# Reading a Nanobody Interface on a PqqD Family Protein

The surface covered here is mostly strand: a greasy patch edged with acidic side chains, with a loop and part of a helix close by. It belongs to a PqqD family protein from Bacillota, and the binder is a nanobody. All structures and binding outcomes below are computed estimates, and only experiments could confirm them.

Target sequence: MYKLNEEKMFYDIADGQAIVINFVTGMYYGASALGSMVLDALMQGKAPKQIVDLIKNNEGCVVDIDQRVERFIAALTEKEIFISDDQPYSQESMGDFVVVDGDYSLELNEFAEVQDLLLADPVHDVEADMGWPRLKEED

Starting binder sequence: EVQLVESGGGLVQTGDSLRLSCAASGSVEDIKLMAWFRQAPGKQRELVARVDSDGGTLYADFAKVRFTISRDTAKQTVYLQMSSLRPEDTAVYYCAVIARSRLYWGQGTQVTVSS

Backbone model:
Amino acid sequence: MYKLNEEKMFYDIADGQAIVINFVTGMYYGASALGSMVLDALMQGKAPKQIVDLIKNNEGCVVDIDQRVERFIAALTEKEIFISDDQPYSQESMGDFVVVDGDYSLELNEFAEVQDLLLADPVHDVEADMGWPRLKEED
Amino acid sequence: EVQLVESGGGLVQTGDSLRLSCAASGSVEDIKLMAWFRQAPGKQRELVARVDSDGGTLYADFAKVRFTISRDTAKQTVYLQMSSLRPEDTAVYYCAVIARSRLYWGQGTQVTVSS
């Protein structure tokens, strides 16, 4: 199953929305309302297929939801937010996924604005910069 | 804003113990996480240990046996008790706090372990 990379990441819920914080880079990640539900299901150890099936219970579900979930999970693993382990997926049932306002977006959004405050660095764009000694000393 | 002040670092011998402290002040309501990280010269910053608001802990593998993290919620202070110190523990140790979904770092305290 997938699990949070807890040595580098902190997962939090703020105002019903999932937020992931990368300790190493200082970057923040967020998602849509549906993306937050998918993140939470992955935190509970649910299989991608189970997640897709729960979303498909919504009337008028988009035809490419399988691909959207797959790409979302791929983005999470590419950013090292989630890592694979050899534990089996959870078999516990989940509550229904309710898609609000027909919004099936599953984008992973990356933010740096809070990173500027945290780093006390004159550079405001932290994605590409050495604003924090942790990263650049590894080069 | 949250301000973090680390203390307790210094030069010690192999086998010694040290206790690091980090006091959080300012806008310290809703602290979700307090943690210790370390960075040795030429290395990436790495987690040592973290403690959440419910007292749940996570330790890096190198720290599980020799280090203990604890939190005093009344003082909003996190501690790292380090025992059986080795030269490879030499690093700058950083306090980190997550409050209101924001990550805050201290300035760091040097720990040097001589052989």

Numbering simply counts along each chain as shown. On the target, F10, D12, A14, I19, I21 and Y28 lie in strands, E6, E7 and F23 in loops, and V114 in a helix.

In the starting model, the binder's CDR1 places K32 against F10, with a salt bridge to D12, and L33 against F10 and F23. From CDR2, the R50 side chain hydrogen-bonds to the backbone of E6 and M9, while L58 rests on E6. From CDR3, I98 covers F10, I21 and F23, S101 hydrogen-bonds to D12, and L103 sits on I21 and F23 while its backbone hydrogen-bonds to Y28. Framework residues F37 and W105 also touch F23.

Each round makes one substitution in the parent, the best design so far. Try to guess each answer before reading on.

## L33F

Is the interaction with the target likely to be reinforced by L33F, in CDR1 of the starting design?

Result: No, it is likely undermined, and the starting design remains the parent.

L33 nestles against the target's F10 and F23. The model does not place F33 reliably, so its contacts cannot be compared with the old ones. One possible reason is size: phenylalanine is bulkier than leucine and may not fit the same space.

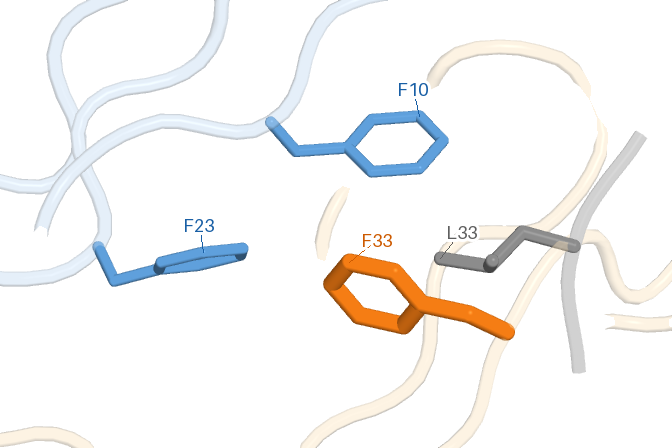
L33F in close-up, with the old side chain in gray, the new one in orange and the target's F10 and F23 in blue. The close-ups each come from a single predicted structure, whose polar contacts are dashed; the text follows the consensus of the predictions, so the two can differ.

## R102Q

Is the R102Q variant, changed in CDR3, predicted to be the better binder here?

Result: Yes, it is predicted better, and R102Q becomes the parent.

R102 only grazes the target's Y28. Q102 instead lies against V114, and the whole binder shifts somewhat in the model. Perhaps an uncharged side chain sits more easily beside greasy V114 than a charged one does, though the shift makes it hard to credit that contact alone.

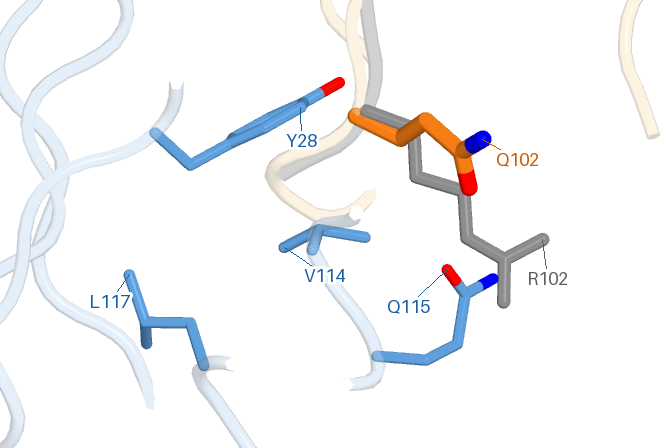
R102Q in close-up, with the target's Y28, V114, Q115 and L117.

## S101G

Briefly: S101G, in CDR3 beside Q102, and predicted binding?

Result: It is expected to impair it, so the parent is unchanged.

S101 hydrogen-bonds to the target's D12. Glycine has no side chain to do this, and G101 makes only marginal contact with I21, Y28 and V114. Losing that polar partner for D12 is the likely reason.

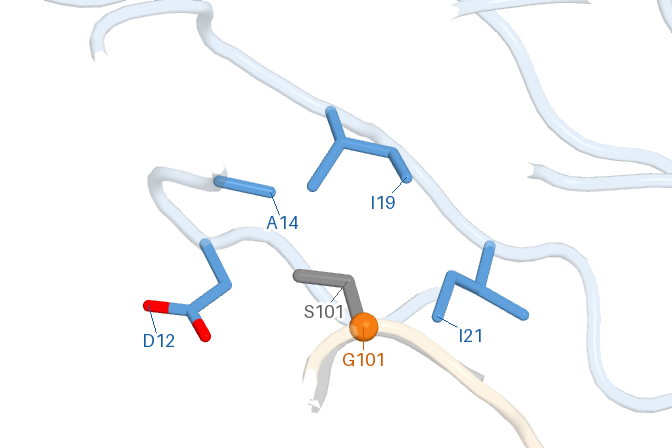
S101G in close-up, with the target's D12, A14, I19 and I21.

## R50L

With respect to the target, is the R50L variant, changed in CDR2, predicted to bind more tightly than the parent?

Result: No; predicted binding is far weaker, and the parent stays.

The R50 side chain hydrogen-bonds to the backbone of the target's E6 and M9. Leucine cannot form such bonds, and the model puts the binder in a different pose, where L50 meets Y28 and V114. The new greasy contacts apparently do not make up for the lost polar ones.

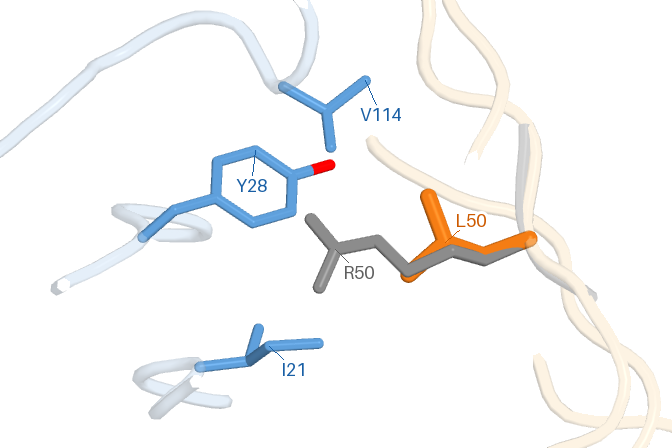
R50L in close-up, the old binder laid onto the new pose, with the target's I21, Y28 and V114.

## R50Y

Is the interaction with the target likely to be reinforced by R50Y, at the same CDR2 position?

Result: No, it is likely undermined, and by a wide margin; the parent stays.

Y50 has no stable contact with the target, so the bonds to E6 and M9 disappear. The pose shifts too: I98 and L103 come away from F23, S101 loses D12, and the binder's D61 ends up near E7, where like charges should repel. Tyrosine is polar but lacks arginine's positive charge, which may matter beside this acidic edge.

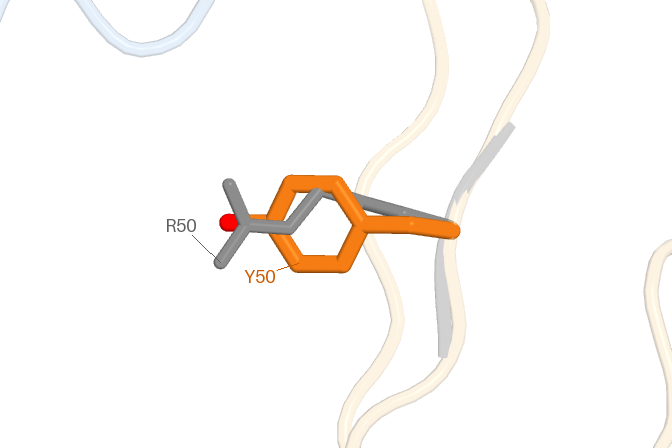
R50Y in close-up, the old binder laid onto the new pose, with no target residue close enough to be drawn.

## R50G

Is the R50G variant, again changed in CDR2, predicted to be the better binder here?

Result: No, it is predicted far worse, and the parent stays.

The model does not settle on a reliable placement for this variant, so there are no new contacts to weigh. What is certain is that glycine has no side chain to replace R50's hydrogen bonds to E6 and M9, which probably accounts for much of the drop.

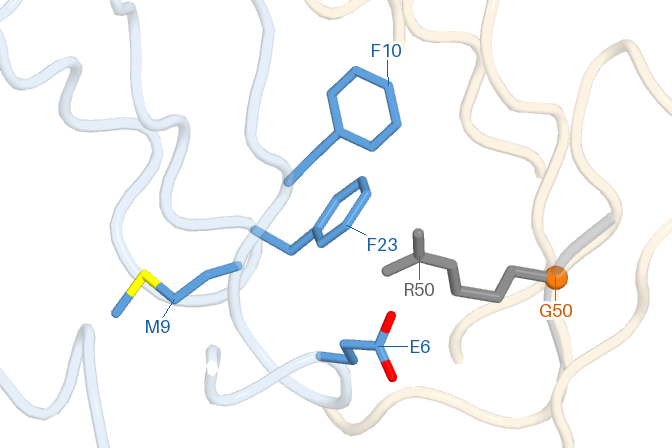
R50G in close-up, the variant laid onto the earlier design's pose, with the target's E6, M9, F10 and F23.

## G56R

Briefly: G56R, in CDR2, and predicted binding?

Result: It is expected to improve it, and R102Q/G56R becomes the parent.

G56 has no lasting contact with the target. R56 reaches E6 and forms a salt bridge. Opposite charges attract, so a positive side chain facing the target's acidic edge is a plausible source of the gain.

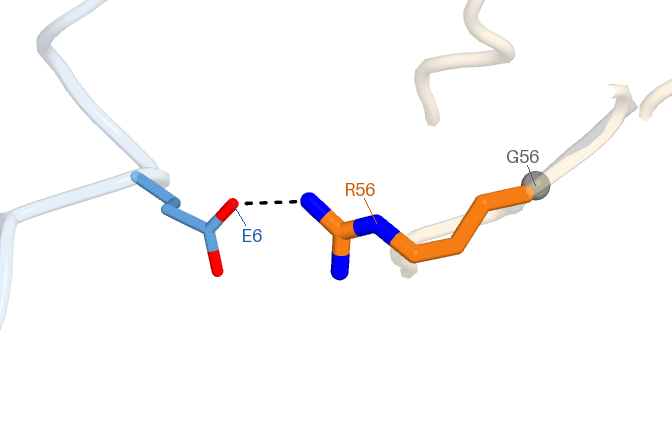
G56R in close-up, with the target's E6.

## L103Y

With respect to the target, is the L103Y variant, changed in CDR3, predicted to bind more tightly than the parent?

Result: No; predicted binding is far weaker, and the parent stays.

L103 rests on I21 and F23, with a backbone hydrogen bond to Y28. Y103 keeps all of this, adds contacts with G26 and Y28, and gains a side-chain hydrogen bond to the backbone of F23. The only loss listed is Q44's contact with V24. The contacts therefore do not explain the large drop; a bulkier, more polar side chain may simply be costly to fit here.

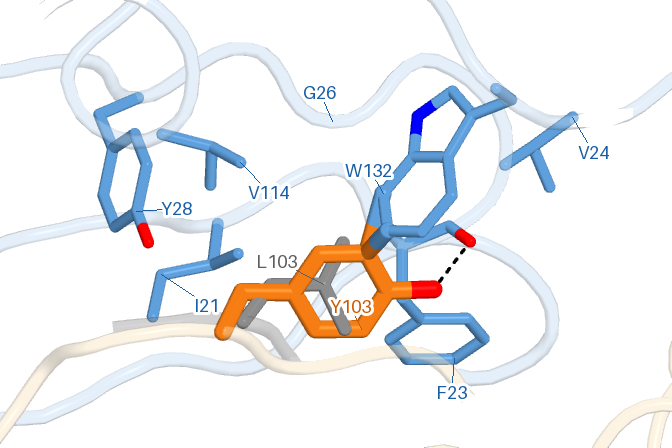
L103Y in close-up, the old binder laid onto the new pose, with the target's I21, F23, V24, G26, Y28, V114 and W132.

## S101Y

Is the interaction with the target likely to be reinforced by S101Y, in CDR3?

Result: Yes, it is likely reinforced, and R102Q/G56R/S101Y becomes the parent.

Y101 keeps the hydrogen bond to D12 and also covers F10, D12, A14 and I19. Q44 lets go of V24, and Q102 of V114, evidently at little cost. Tyrosine probably suits this spot because it pairs a broad aromatic ring with a polar hydroxyl.

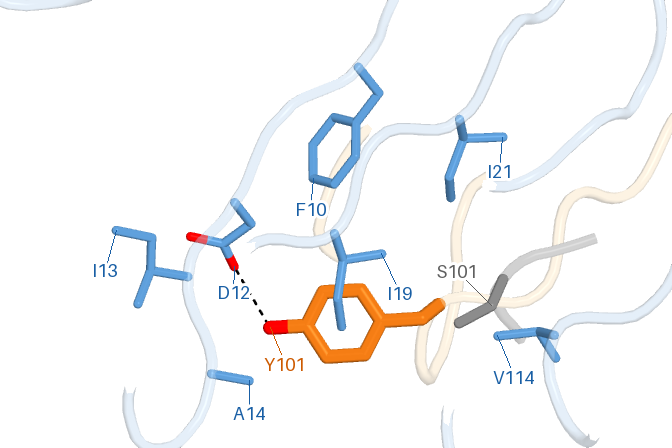
S101Y in close-up, with the target's F10, D12, I13, A14, I19, I21 and V114.

## L58V

Is the L58V variant, changed in CDR2, predicted to be the better binder here?

Result: No, it is predicted comparable, and the parent stays.

L58 lies against the target's E6, and so does V58. Valine is slightly smaller but just as greasy, so the contact is much the same.

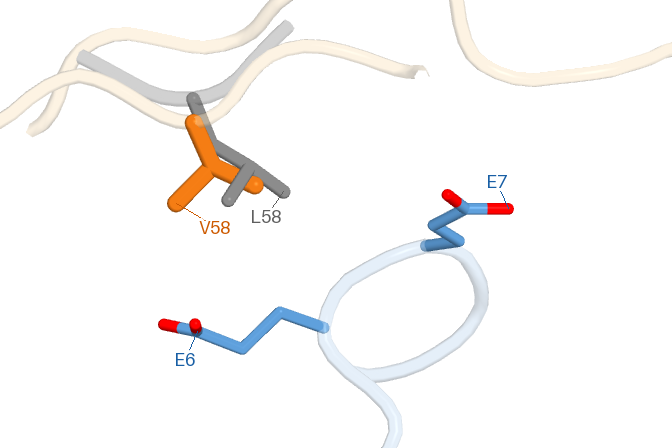
L58V in close-up, with the target's E6 and E7.

## D30N

Briefly: D30N, in CDR1, and predicted binding?

Result: No real effect is expected, and the parent stays.

Neither D30 nor N30 holds any steady contact with the target. The substitution removes a negative charge, but apparently too far from the interface to matter.

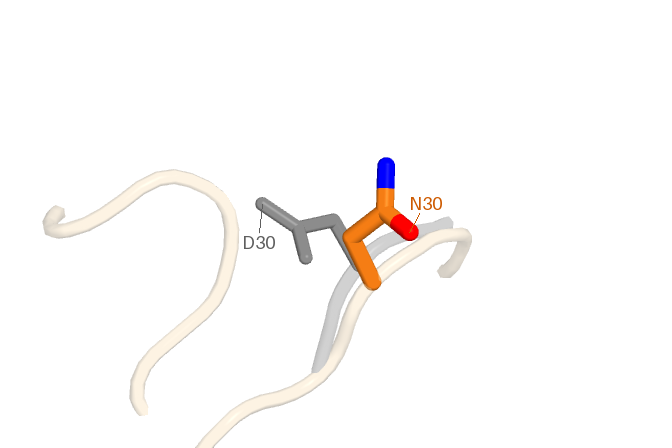
D30N in close-up, with no target residue close enough to be drawn.

## L58I

With respect to the target, is the L58I variant, changed in CDR2, predicted to bind more tightly than the parent?

Result: No, predicted binding is essentially unchanged, and the parent stays.

I58 rests on E6 just as L58 does. Isoleucine and leucine are the same size and differ only in where they branch, which seems to make little difference at this spot.

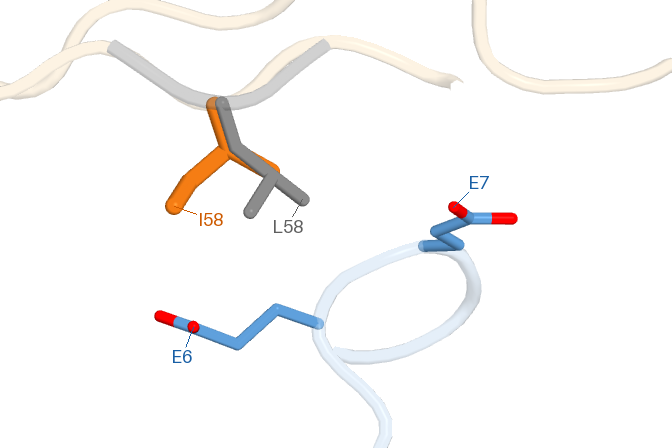
L58I in close-up, with the target's E6 and E7.

## L103S

Is the interaction with the target likely to be reinforced by L103S, in CDR3?

Result: No, it is likely undermined, and severely; the parent stays.

S103 has no steady hold on the target, so the contacts with I21 and F23 and the backbone hydrogen bond to Y28 all go. The pose shifts, and Y101 loses both F10 and its hydrogen bond to D12. Serine is probably too small and too polar to fill leucine's place on this greasy patch.

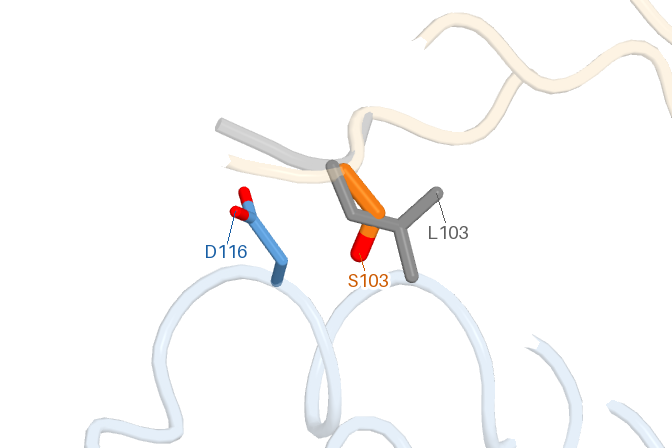
L103S in close-up, the old binder laid onto the new pose, with the target's D116.

## L58T

Is the L58T variant, once more in CDR2, predicted to be the better binder here?

Result: No, it is predicted comparable, and the parent stays.

T58 still touches E6 and adds a hydrogen bond to it, while Y101 gains a backbone hydrogen bond to Y28. Neither addition shows up as a predicted gain, a reminder that counting bonds is not enough. The contacts do not say why.

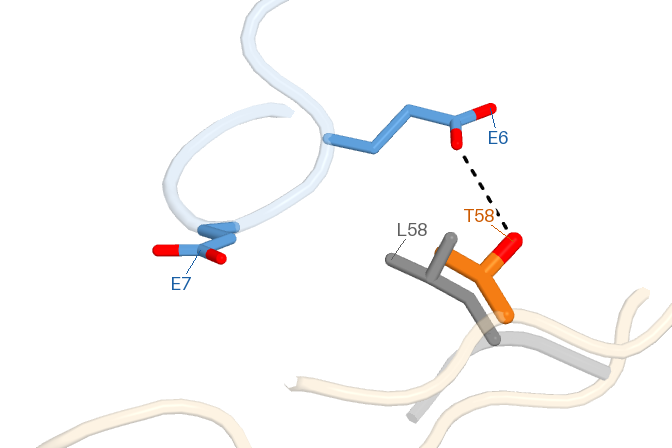
L58T in close-up, with the target's E6 and E7.

## Y101T

Briefly: Y101T, in CDR3, and predicted binding?

Result: It is expected to impair it, and the parent stays.

Y101 spans F10, D12, A14 and I19 and hydrogen-bonds to D12. T101 keeps only I19, and W105 also loses its contact with F23. Threonine does carry a hydroxyl, but it is probably too small to cover the same ground.

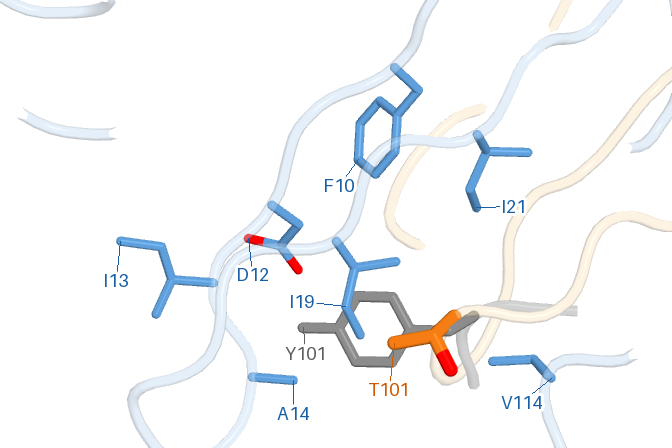
Y101T in close-up, with the target's F10, D12, I13, A14, I19, I21 and V114.

## L103Y, now beside Y101

With respect to the target, is the L103Y variant predicted to bind more tightly than the parent, now that Y101 is its neighbor?

Result: No; predicted binding is far weaker, and the parent stays.

This time Y103 touches G26 and Y28 but gives up I21, F23 and the backbone hydrogen bond to Y28. Y101 picks up a backbone hydrogen bond to Y28, evidently not enough to compensate. Tyrosine's extra bulk and polarity again look like a poor match for leucine's place.

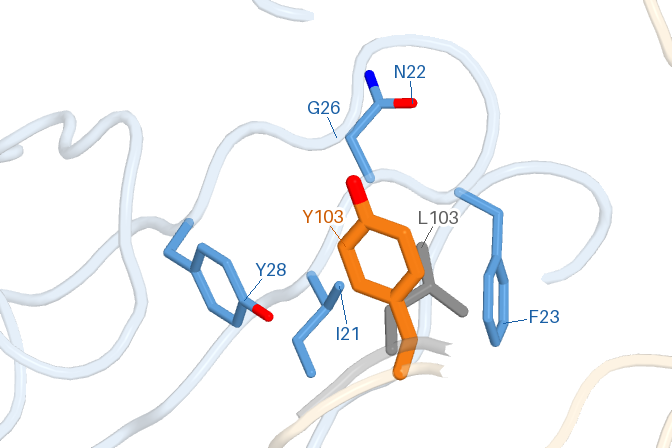
L103Y in close-up, with the target's I21, N22, F23, G26 and Y28.

## The design that remains

The overall best is R102Q/G56R/S101Y, predicted to bind far better than the starting design.

Final binder sequence: EVQLVESGGGLVQTGDSLRLSCAASGSVEDIKLMAWFRQAPGKQRELVARVDSDGRTLYADFAKVRFTISRDTAKQTVYLQMSSLRPEDTAVYYCAVIARYQLYWGQGTQVTVSS

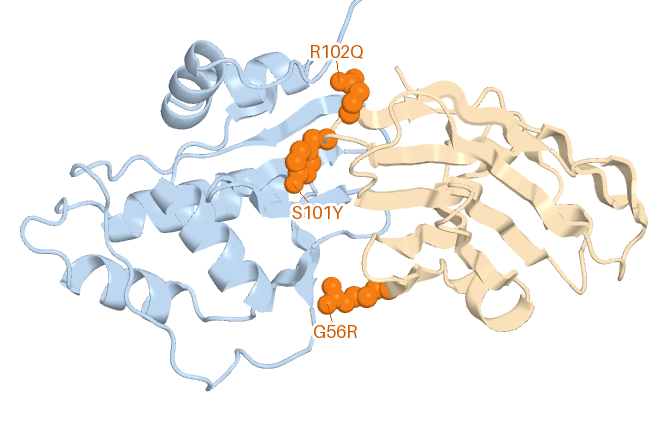
The whole final complex, with the target in pale blue, the binder in pale orange and the side chains that differ from the start as orange spheres.

## What this target wants from a binder

The predictions favor a greasy core ringed by well-placed polar and charged groups. At 103, keep leucine over I21 and F23: tyrosine, tried beside two different neighbors, and serine are all predicted far worse. At 33, leucine against F10 and F23 is favored over phenylalanine, the only alternative tried. I98 and W105 also cover F23 in the final model, but neither was varied.

At 50, keep arginine for its hydrogen bonds to the backbone of E6 and M9; leucine, tyrosine and glycine all fall far behind. At 101, the predictions favor a side chain both broad and polar: tyrosine ranks above serine and threonine, and glycine ranks below serine. K32, paired with D12, fits the same pattern but is untested.

Arginine at 56 and glutamine at 102 each helped when introduced, yet the contacts first seen for them, with E6 and V114, are not among those listed for the final model. Their benefit is thus predicted more clearly than it is explained. Position 58 tolerates leucine, valine, isoleucine or threonine, and position 30 appears to be a bystander, so both leave room for other design needs.

What to avoid is trading R50 for a side chain without its charge, shrinking residue 101, or replacing L103 with something bulkier or more polar.